The surface covered by the binder is a largely helical face of a hemerythrin-like domain-containing protein from Thermogymnomonas acidicola, together with a short stretch near the end of its chain. Methionine, leucine and isoleucine side chains lie here among charged and polar ones. The binder is a helical miniprotein of 69 residues. All structures and effects on binding described here are inferred by computation, and none has been observed in an experiment.

Target sequence: MVRDHEEANRLLRDLLRAIDGGEIDIDLFERISVGLRRHIYAEEEDMFPRALQARPDLSAKVSGLEMEHASIWMLLDRVEGEIRRNEVVKAPKYVQEIYDILQAHNVQEEKDVYPVAGTDPPLASFRVPDGWVCRKLRRPASTGH

Starting binder sequence: RSRRKELIRRLRELLEELIRIAEEAGGEELKDFANGVLYVIDRMPDSEAERIVRHLKLFIEYFKDRARQ

This is the structural model for those sequences.
């Protein structure tokens, strides 16, 4: 997981540099998006549950991290939408915001959560199911209660 | 002074809006999160409140776009 944080930061800095040069590198962005979504999936479906089993008192910390995952997920969707419409207007600002969120977010995870969760499976072993969204963005199919 | 009061007022408005949208769209986890923030809102540091305000604006726009038809 820490190596994933380092790779995402490197790729985001490269993307921001290209944006400063007047170009959004679509292939690089898609690589970043796939990596971040897989990373969020692995955290929310595997690592966070393991951490909470060991330390239930981390629930508020994990909930805050999941809020930040939802923000990143939404920003990725917005950049993708602008690219798809060939109307890149706010995407540079969204990429910058993704990067800014991740700086403190990654430190909090590495400091307070990763040590509690134990050993992680390789990120490549995770596949984001079709239709999966991070927990804070889900619509429960609740009826009757 | 009045800047903090305006910040807390804005945060409260956004939290209440998120709760309404979440009730309509079925976003129970965000609703529970928003209610938790409301519970401690008067003791929240300014920097944390500003951070949450930014995230709430994104959430509200997202739910309106996806959940409302």
């Amino acid at each position: 997981m820490v190596r994933d944080h380092e790779e995402a930061n490197r790729l985001l800095r490269d993307l921001l540099r290209a944006i400063d040069g007047g170009e959004i590198d679509i292939d690089l962005f898609e690589r970043i998006s796939v990596g971040l979504r897989r990373h969020i999936y692995a955290e929310e479906e595997d690592m966070f549950p393991r951490a909470l089993q060991a330390r239930p008192d981390l629930s508020a910390k994990v909930s805050g991290l999941e809020m930040e995952h939802a923000s990143i997920w939404m920003l990725l969707d917005r950049v993708e939408g602008e690219i798809r419409r060939n109307e890149v207007v706010k995407a540079p600002k969204y990429v910058q915001e993704i990067y800014d969120i991740l700086q403190a977010h990654n430190v909090q995870e590495e400091k307070d959560v990763y040590p509690v969760a134990g050993t992680d499976p390789p990120l490549a072993s995770f596949r984001v199911p079709d239709g999966w969204v991070c927990r804070k963005l889900r619509r429960p199919a609740s009826t009757g209660h | 002074r009045s800047r903090r009061k305006e910040l807390i007022r804005r945060l409260r408005e956004l939290l209440e809006e998120l709760i309404r949208i979440a009730e309509e769209a079925g976003g129970e986890e965000l609703k529970d999160f928003a209610n938790g923030v409301l519970y401690v809102i008067d003791r929240m540091p300014d920097s944390e409140a500003e951070r949450i305000v930014r995230h709430l604006k994104l959430f509200i726009e997202y739910f309106k776009d996806r959940a409302r038809q």

Each mutant is compared with the parent sequence, meaning the best design up to that point. The starting binder cannot be placed on the target with confidence, and any comparison involving such an uncertain placement deserves caution.

We begin with Leu30 to Glu, in the binder's second helix. Predicted affinity decreases. A hydrophobic side chain gives way to a carboxylate, which is costly to shield from water. Neither parent nor mutant has a reliable position on the target, however, so no particular contact accounts for the result. The parent sequence stays.

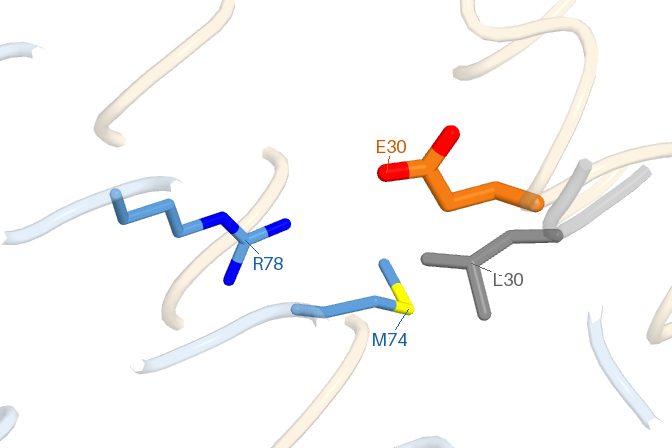
Leu30 to Glu near the target's Met74 and Arg78, with the old binder laid onto the new pose, the old side chain in gray, the new one in orange and target residues in blue. The close-ups each come from a single predicted structure, whose polar contacts are dashed; the description keeps to bonds found in a majority of the models.

In the third helix, Tyr62 to Asn lowers predicted affinity. Asparagine can form hydrogen bonds, but it lacks the reach and broad ring of tyrosine. The lost surface may matter, although both complexes are too uncertain to show where. Tyr62 is kept.

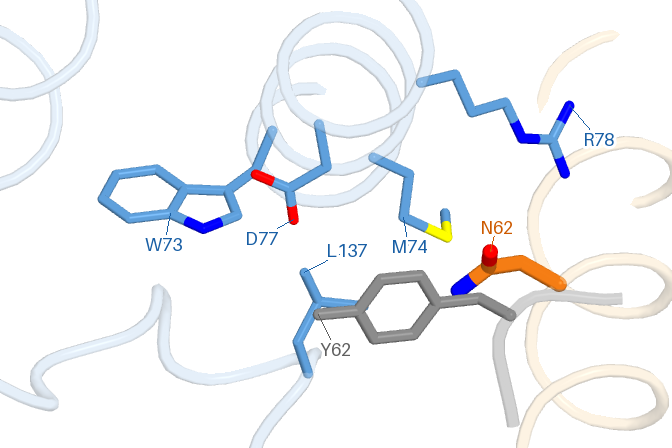
Tyr62 to Asn, with the target's Trp73, Met74, Asp77, Arg78 and Leu137.

The next mutant combines His55 to Gln with Leu58 to Tyr, and predicted affinity decreases. These positions are about a turn apart on the third helix. One gains a flexible amide and the other a bulky ring, but we have no trustworthy placement and cannot separate their effects. Neither replacement is retained.

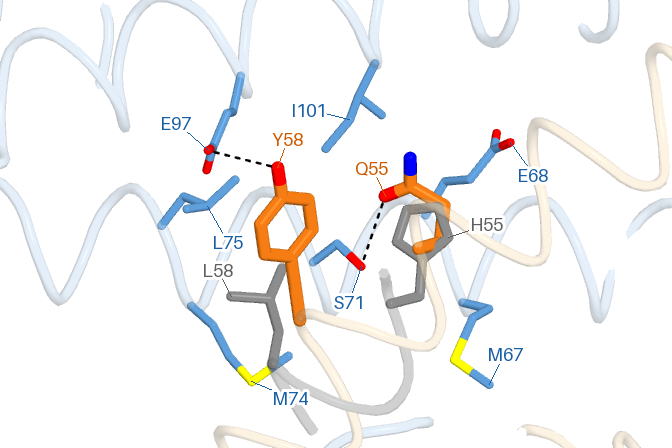
His55 to Gln and Leu58 to Tyr, with the target's Met67, Glu68, Ser71, Met74, Leu75, Glu97 and Ile101.

With Ala25 to Tyr, at the end of the first helix, predicted affinity is essentially unchanged. The mutant can be placed on the target, but its new ring only grazes the target's Pro140. A large side chain probably adds little when so little of it meets the partner. The parent sequence keeps alanine.

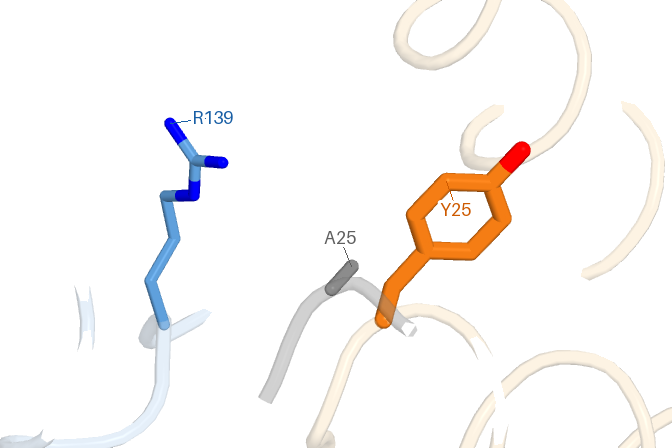
Ala25 to Tyr beside the target's Arg139.

Arg54 to Lys, in the third helix, leaves predicted affinity about the same. This is a conservative exchange between long, positively charged side chains. The binder's position is uncertain with either one, and the replacement is not adopted.

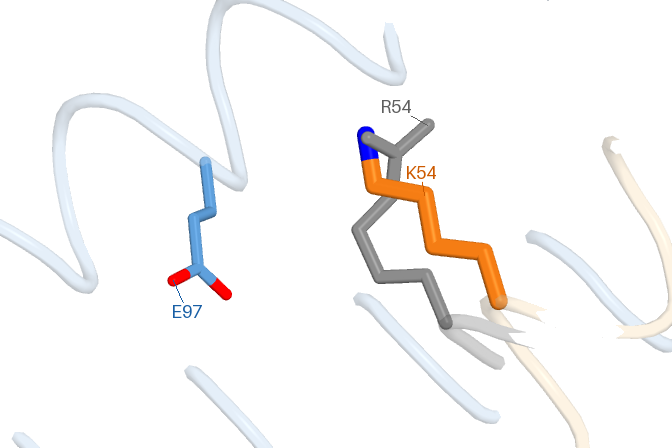
Arg54 to Lys beside the target's Glu97.

At the same position, Arg54 to Phe increases predicted affinity. The binder now has a credible placement, with the ring lying against the target's Glu97. Glutamate might seem to call for a positive partner, but its charged tip sits on a hydrocarbon stem against which a ring can rest. Since lysine makes no difference and phenylalanine helps, nonpolar packing appears more useful here than positive charge. This mutant becomes the parent sequence, and its contacts give us a basis for comparison.

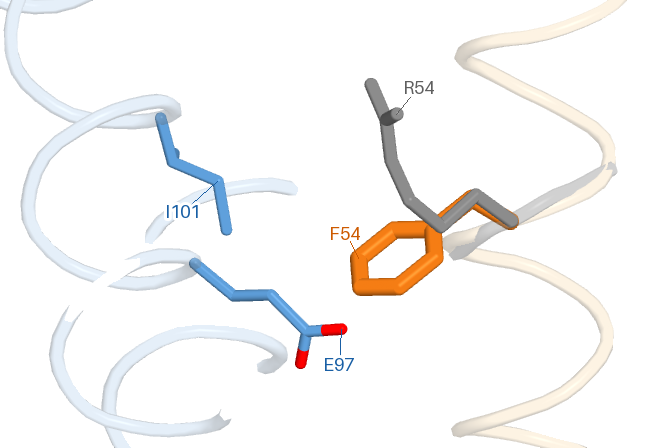
Arg54 to Phe, with the target's Glu97 and Ile101.

When Leu58 to Phe is paired with Tyr62 to His, predicted affinity decreases sharply. In the parent, Leu58 sits against the target's Ser71, Met74 and Leu75, while Tyr62 lies on the target's Met74 and Leu137. The mutant can no longer be positioned reliably. A rigid ring may crowd the space at 58, or the smaller, more polar histidine may cover the hydrophobic surface poorly. Either or both could be responsible, and both are discarded.

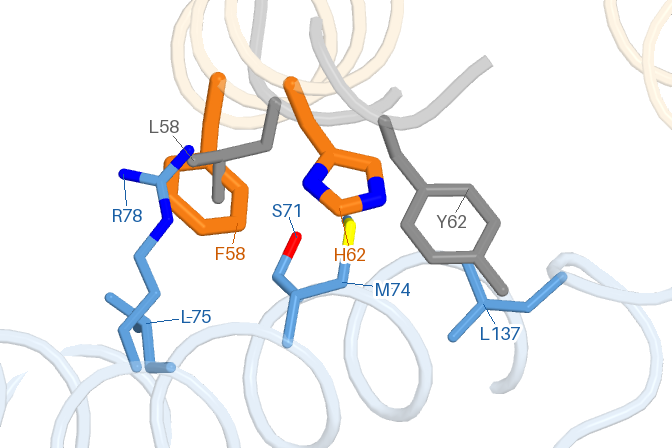
Leu58 to Phe and Tyr62 to His, with the target's Ser71, Met74, Leu75, Arg78 and Leu137.

Glu29 to Leu together with Leu58 to Lys gives a large decrease in predicted affinity. The parent's Glu29, in the second helix, forms salt bridges with the target's Arg135 and Lys136, although it is also close to the like charge of the target's Glu66. Leucine would remove attraction and repulsion alike. Lysine at 58, meanwhile, would bring a charge toward the target's Met74 and Leu75. The mutant's placement is uncertain and the cost cannot be divided between the replacements, so the parent sequence continues without either.

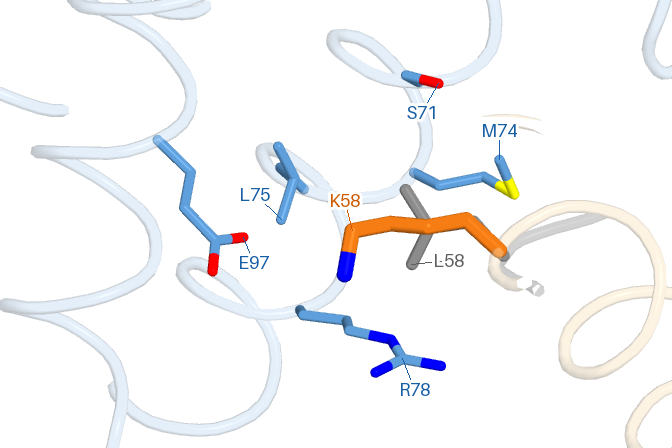
Leu58 to Lys, with the target's Ser71, Met74, Leu75, Arg78 and Glu97.

Predicted affinity decreases with His55 to Leu. In the parent, the histidine nestles among the target's Met67, Glu68, Ser71 and Ile101, and hydrogen-bonds to Ser71. Leucine offers hydrophobic surface but cannot make that bond, and the complex becomes uncertain. A suitably placed polar group therefore seems valuable here. Polarity alone may not suffice, given the earlier result with glutamine, though that mutant also carried another replacement. His55 stays.

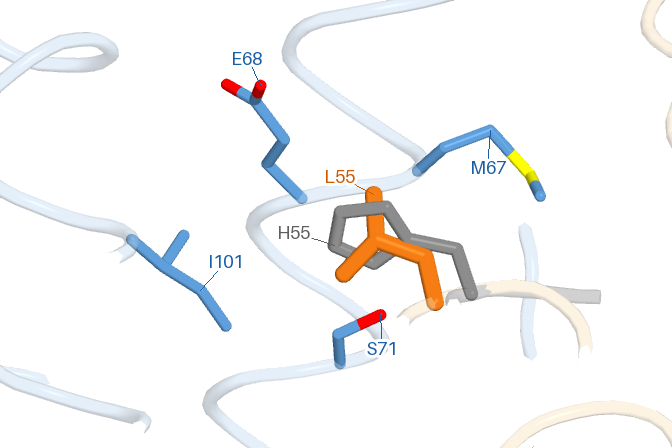
His55 to Leu, with the target's Met67, Glu68, Ser71 and Ile101.

Ala25 to Leu makes no appreciable difference to predicted affinity. The alanine brushes the target's Arg139 and Pro140, and the leucine brushes only Pro140. Elsewhere, the binder's Leu30 loses its contact with the target's Lys136. As with tyrosine, extra bulk at this edge of the interface seems to find little to hold, and the parent sequence is unchanged.

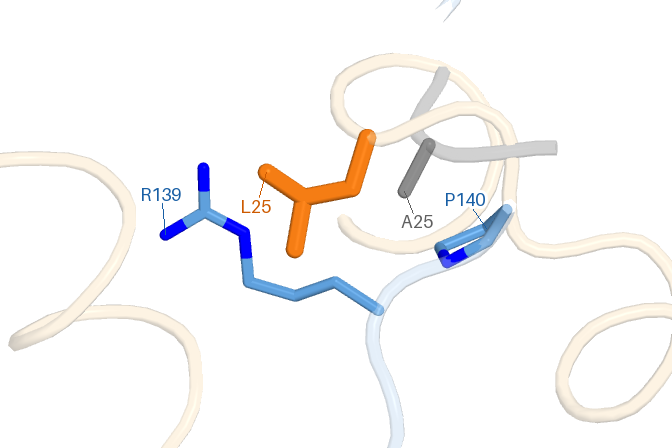
Ala25 to Leu, with the target's Arg139 and Pro140.

For Phe33 to Lys, in the second helix, predicted affinity goes down. The parent's ring rests on the target's Met67, a favorable pairing of an aromatic face with a pliable sulfur-containing side chain. Lysine is narrower and charged, and with it the binder has no dependable placement. The loss of hydrophobic cover over the methionine is a likely cause. Phe33 is retained.

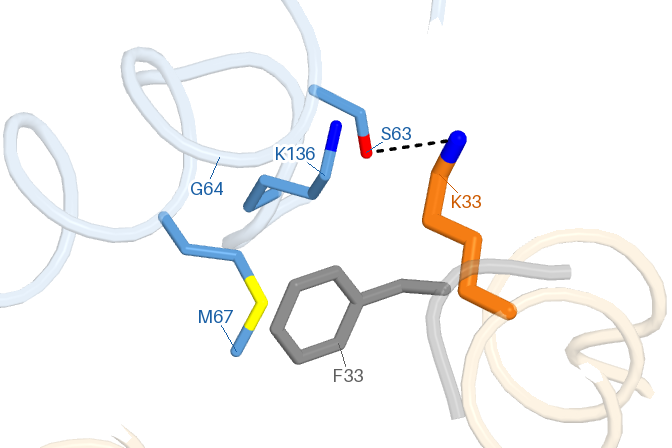
Phe33 to Lys, with the target's Ser63, Gly64, Met67 and Lys136.

Toward the end of the third helix, Phe63 to Ala and Arg66 to Asp together decrease predicted affinity. In the parent, Phe63 contacts the target's Leu137, and Arg66 lies against the target's Arg139 despite their shared positive charge. Aspartate might be expected to relieve that repulsion, but both replacements also remove packing surface, and the mutant's position is unresolved. We cannot tell whether the charge reversal would help alone. Both are set aside.

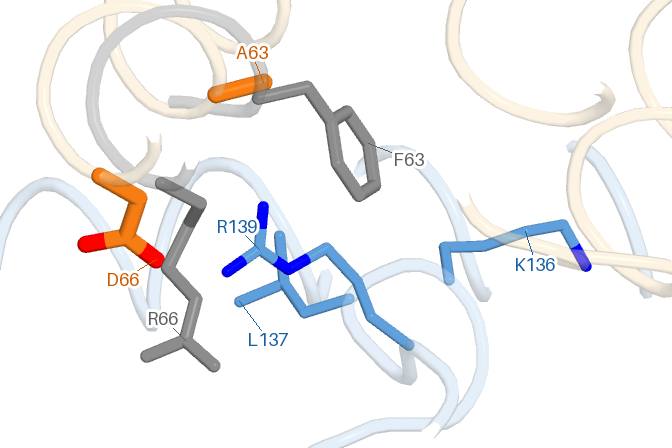
Phe63 to Ala and Arg66 to Asp, with the target's Lys136, Leu137 and Arg139.

Leu30 to Asn brings a decrease in predicted affinity. The parent's leucine leans on the target's Lys136, whose long stem offers nonpolar surface, whereas the mutant cannot be placed with confidence. Both glutamate and asparagine have now fared worse here, which suggests a need for hydrophobic character. It could serve the interface, the packing of the binder's own helices, or both. Leu30 remains.

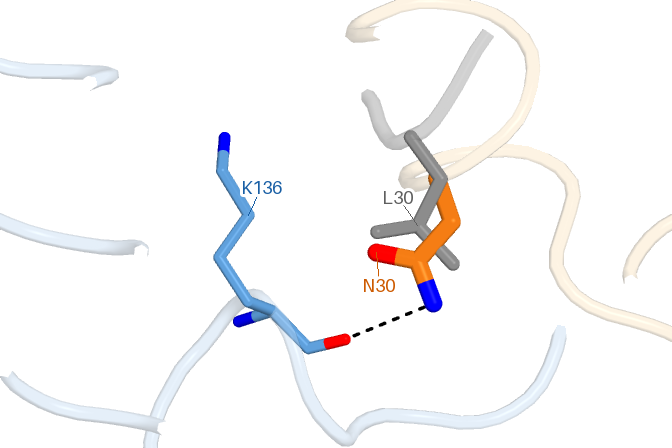
Leu30 to Asn beside the target's Lys136.

With Phe59 to Gln, in the third helix, predicted affinity increases greatly. The phenylalanine contacts the target's Met67, Ala70, Met74, Lys136 and Leu137. Glutamine gives up much of this but stays against Met74, and its amide hydrogen-bonds to the target's Ser71 and to the backbone of Met67. Nearby contacts shift as well. The binder's Tyr62 leaves the target's Leu137, settles against Arg78 and hydrogen-bonds to Asp77. The binder's Glu29 gains packing against the target's Lys136, and the binder's Arg66 is no longer close to the like charge of the target's Arg139.

Hydrogen bonds require particular distances and angles, so they may fix the helix more precisely than a broad greasy contact does. The accompanying rearrangement may also contribute. This mutant is the new parent sequence, carrying Phe54 and Gln59.

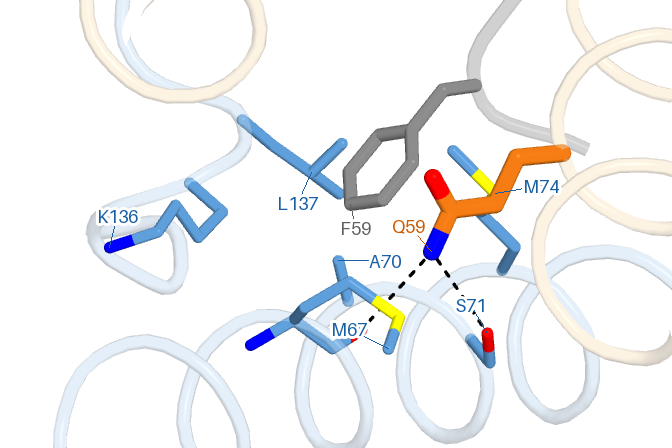
Phe59 to Gln, with the target's Met67, Ala70, Ser71, Met74, Lys136 and Leu137.

Combining His55 to Asn with Leu58 to Ile raises predicted affinity. Asparagine preserves the hydrogen bond to the target's Ser71 and the contacts with Met67 and Glu68, but no longer reaches Ile101. Isoleucine stays against the target's Ser71 and Leu75 and exchanges Met74 for Glu97. Farther away, the binder's Arg51 gains contact with the target's Ala104 and a hydrogen bond to Gln108, and the binder's Glu28 meets the target's Pro140. Against these gains, the binder's Glu29 loses its salt bridge to the target's Lys136, and Tyr62 loses its hydrogen bond to the target's Asp77.

Each replacement preserves the general chemistry of its position while changing the shape, which may let the helix seat better. The improvement belongs to the pair, since neither is tested alone, and both enter the parent sequence.

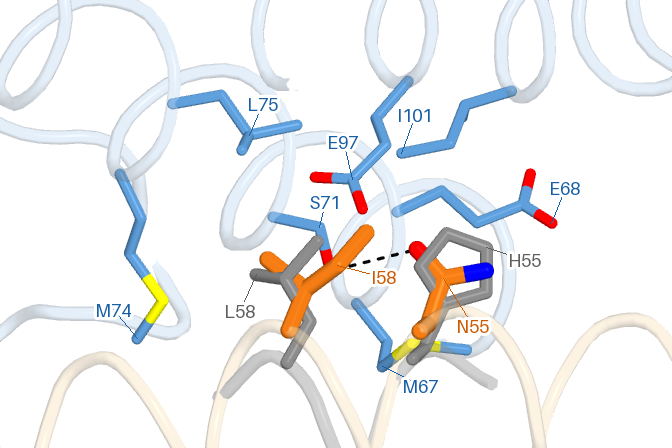
His55 to Asn and Leu58 to Ile, with the target's Met67, Glu68, Ser71, Met74, Leu75, Glu97 and Ile101.

Glu28 to Pro, at the start of the second helix, leaves predicted affinity roughly level. Both side chains touch the target's Pro140, so this contact does not appear to need a charge. Proline is also often tolerated in the opening turn of a helix. With no clear gain, the parent sequence keeps Glu28.

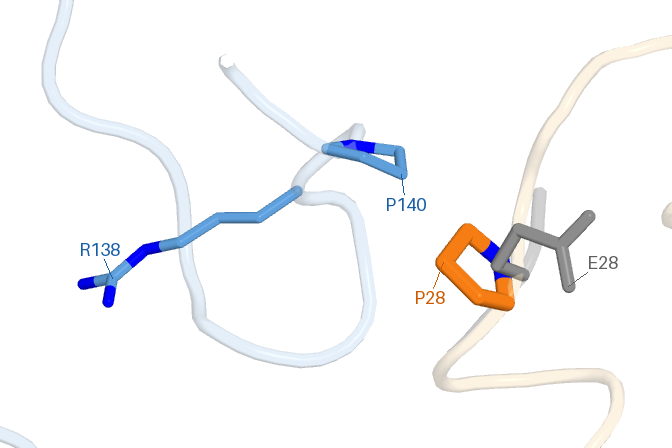
Glu28 to Pro, with the target's Arg138 and Pro140.

The best design overall carries Arg54 to Phe, His55 to Asn, Leu58 to Ile and Phe59 to Gln, all in the third helix. Its predicted affinity is far higher than that of the starting binder, and its interface is modelled with confidence.

Final binder sequence: RSRRKELIRRLRELLEELIRIAEEAGGEELKDFANGVLYVIDRMPDSEAERIVFNLKIQIEYFKDRARQ

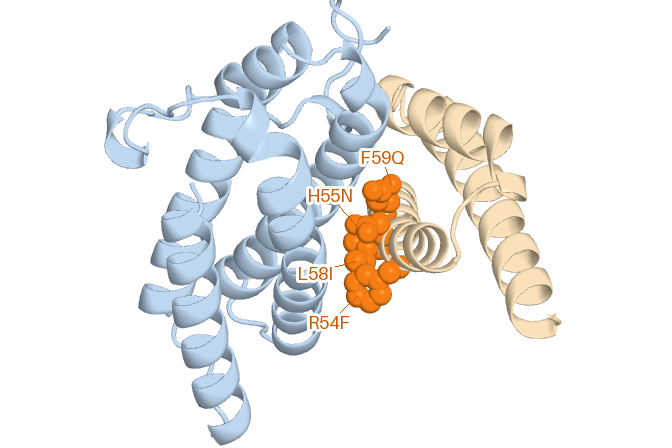
The whole final complex, with the target in pale blue, the binder in pale orange and the side chains that differ from the start as orange spheres.

For this target, the predictions favor a binder helix with a polar center and nonpolar packing around it. At the center, the amides of the binder's Asn55 and Gln59 hydrogen-bond to the target's Ser71, and Gln59 also engages the backbone of Met67. Beside them, an aromatic ring at binder position 54 covers the target's Glu97, Asp100 and Ile101, and a branched aliphatic side chain at 58 meets the target's Leu75. The binder's Tyr62 and Phe63 cover the target's Met74. From the second helix, the hydrophobic Leu30 and Phe33 lie against the target's Lys136, with Phe33 also covering Met67.

Complementary charges border this core in the model, although their individual value is untested. The binder's Arg51 pairs with the target's Glu68, Glu61 with the target's Lys90 and Lys93, and Asp65 with the target's Arg78. Binder positions 25 and 28 are indifferent to the replacements tried.

The predictions argue against polar or charged side chains at binder position 30, lysine at 33, a small polar residue at 62, and a purely hydrophobic residue in place of the hydrogen-bonding one at 55 or 59. Rings or a positive charge at 58 and truncation at 63 also look unpromising, though that evidence comes only from paired replacements.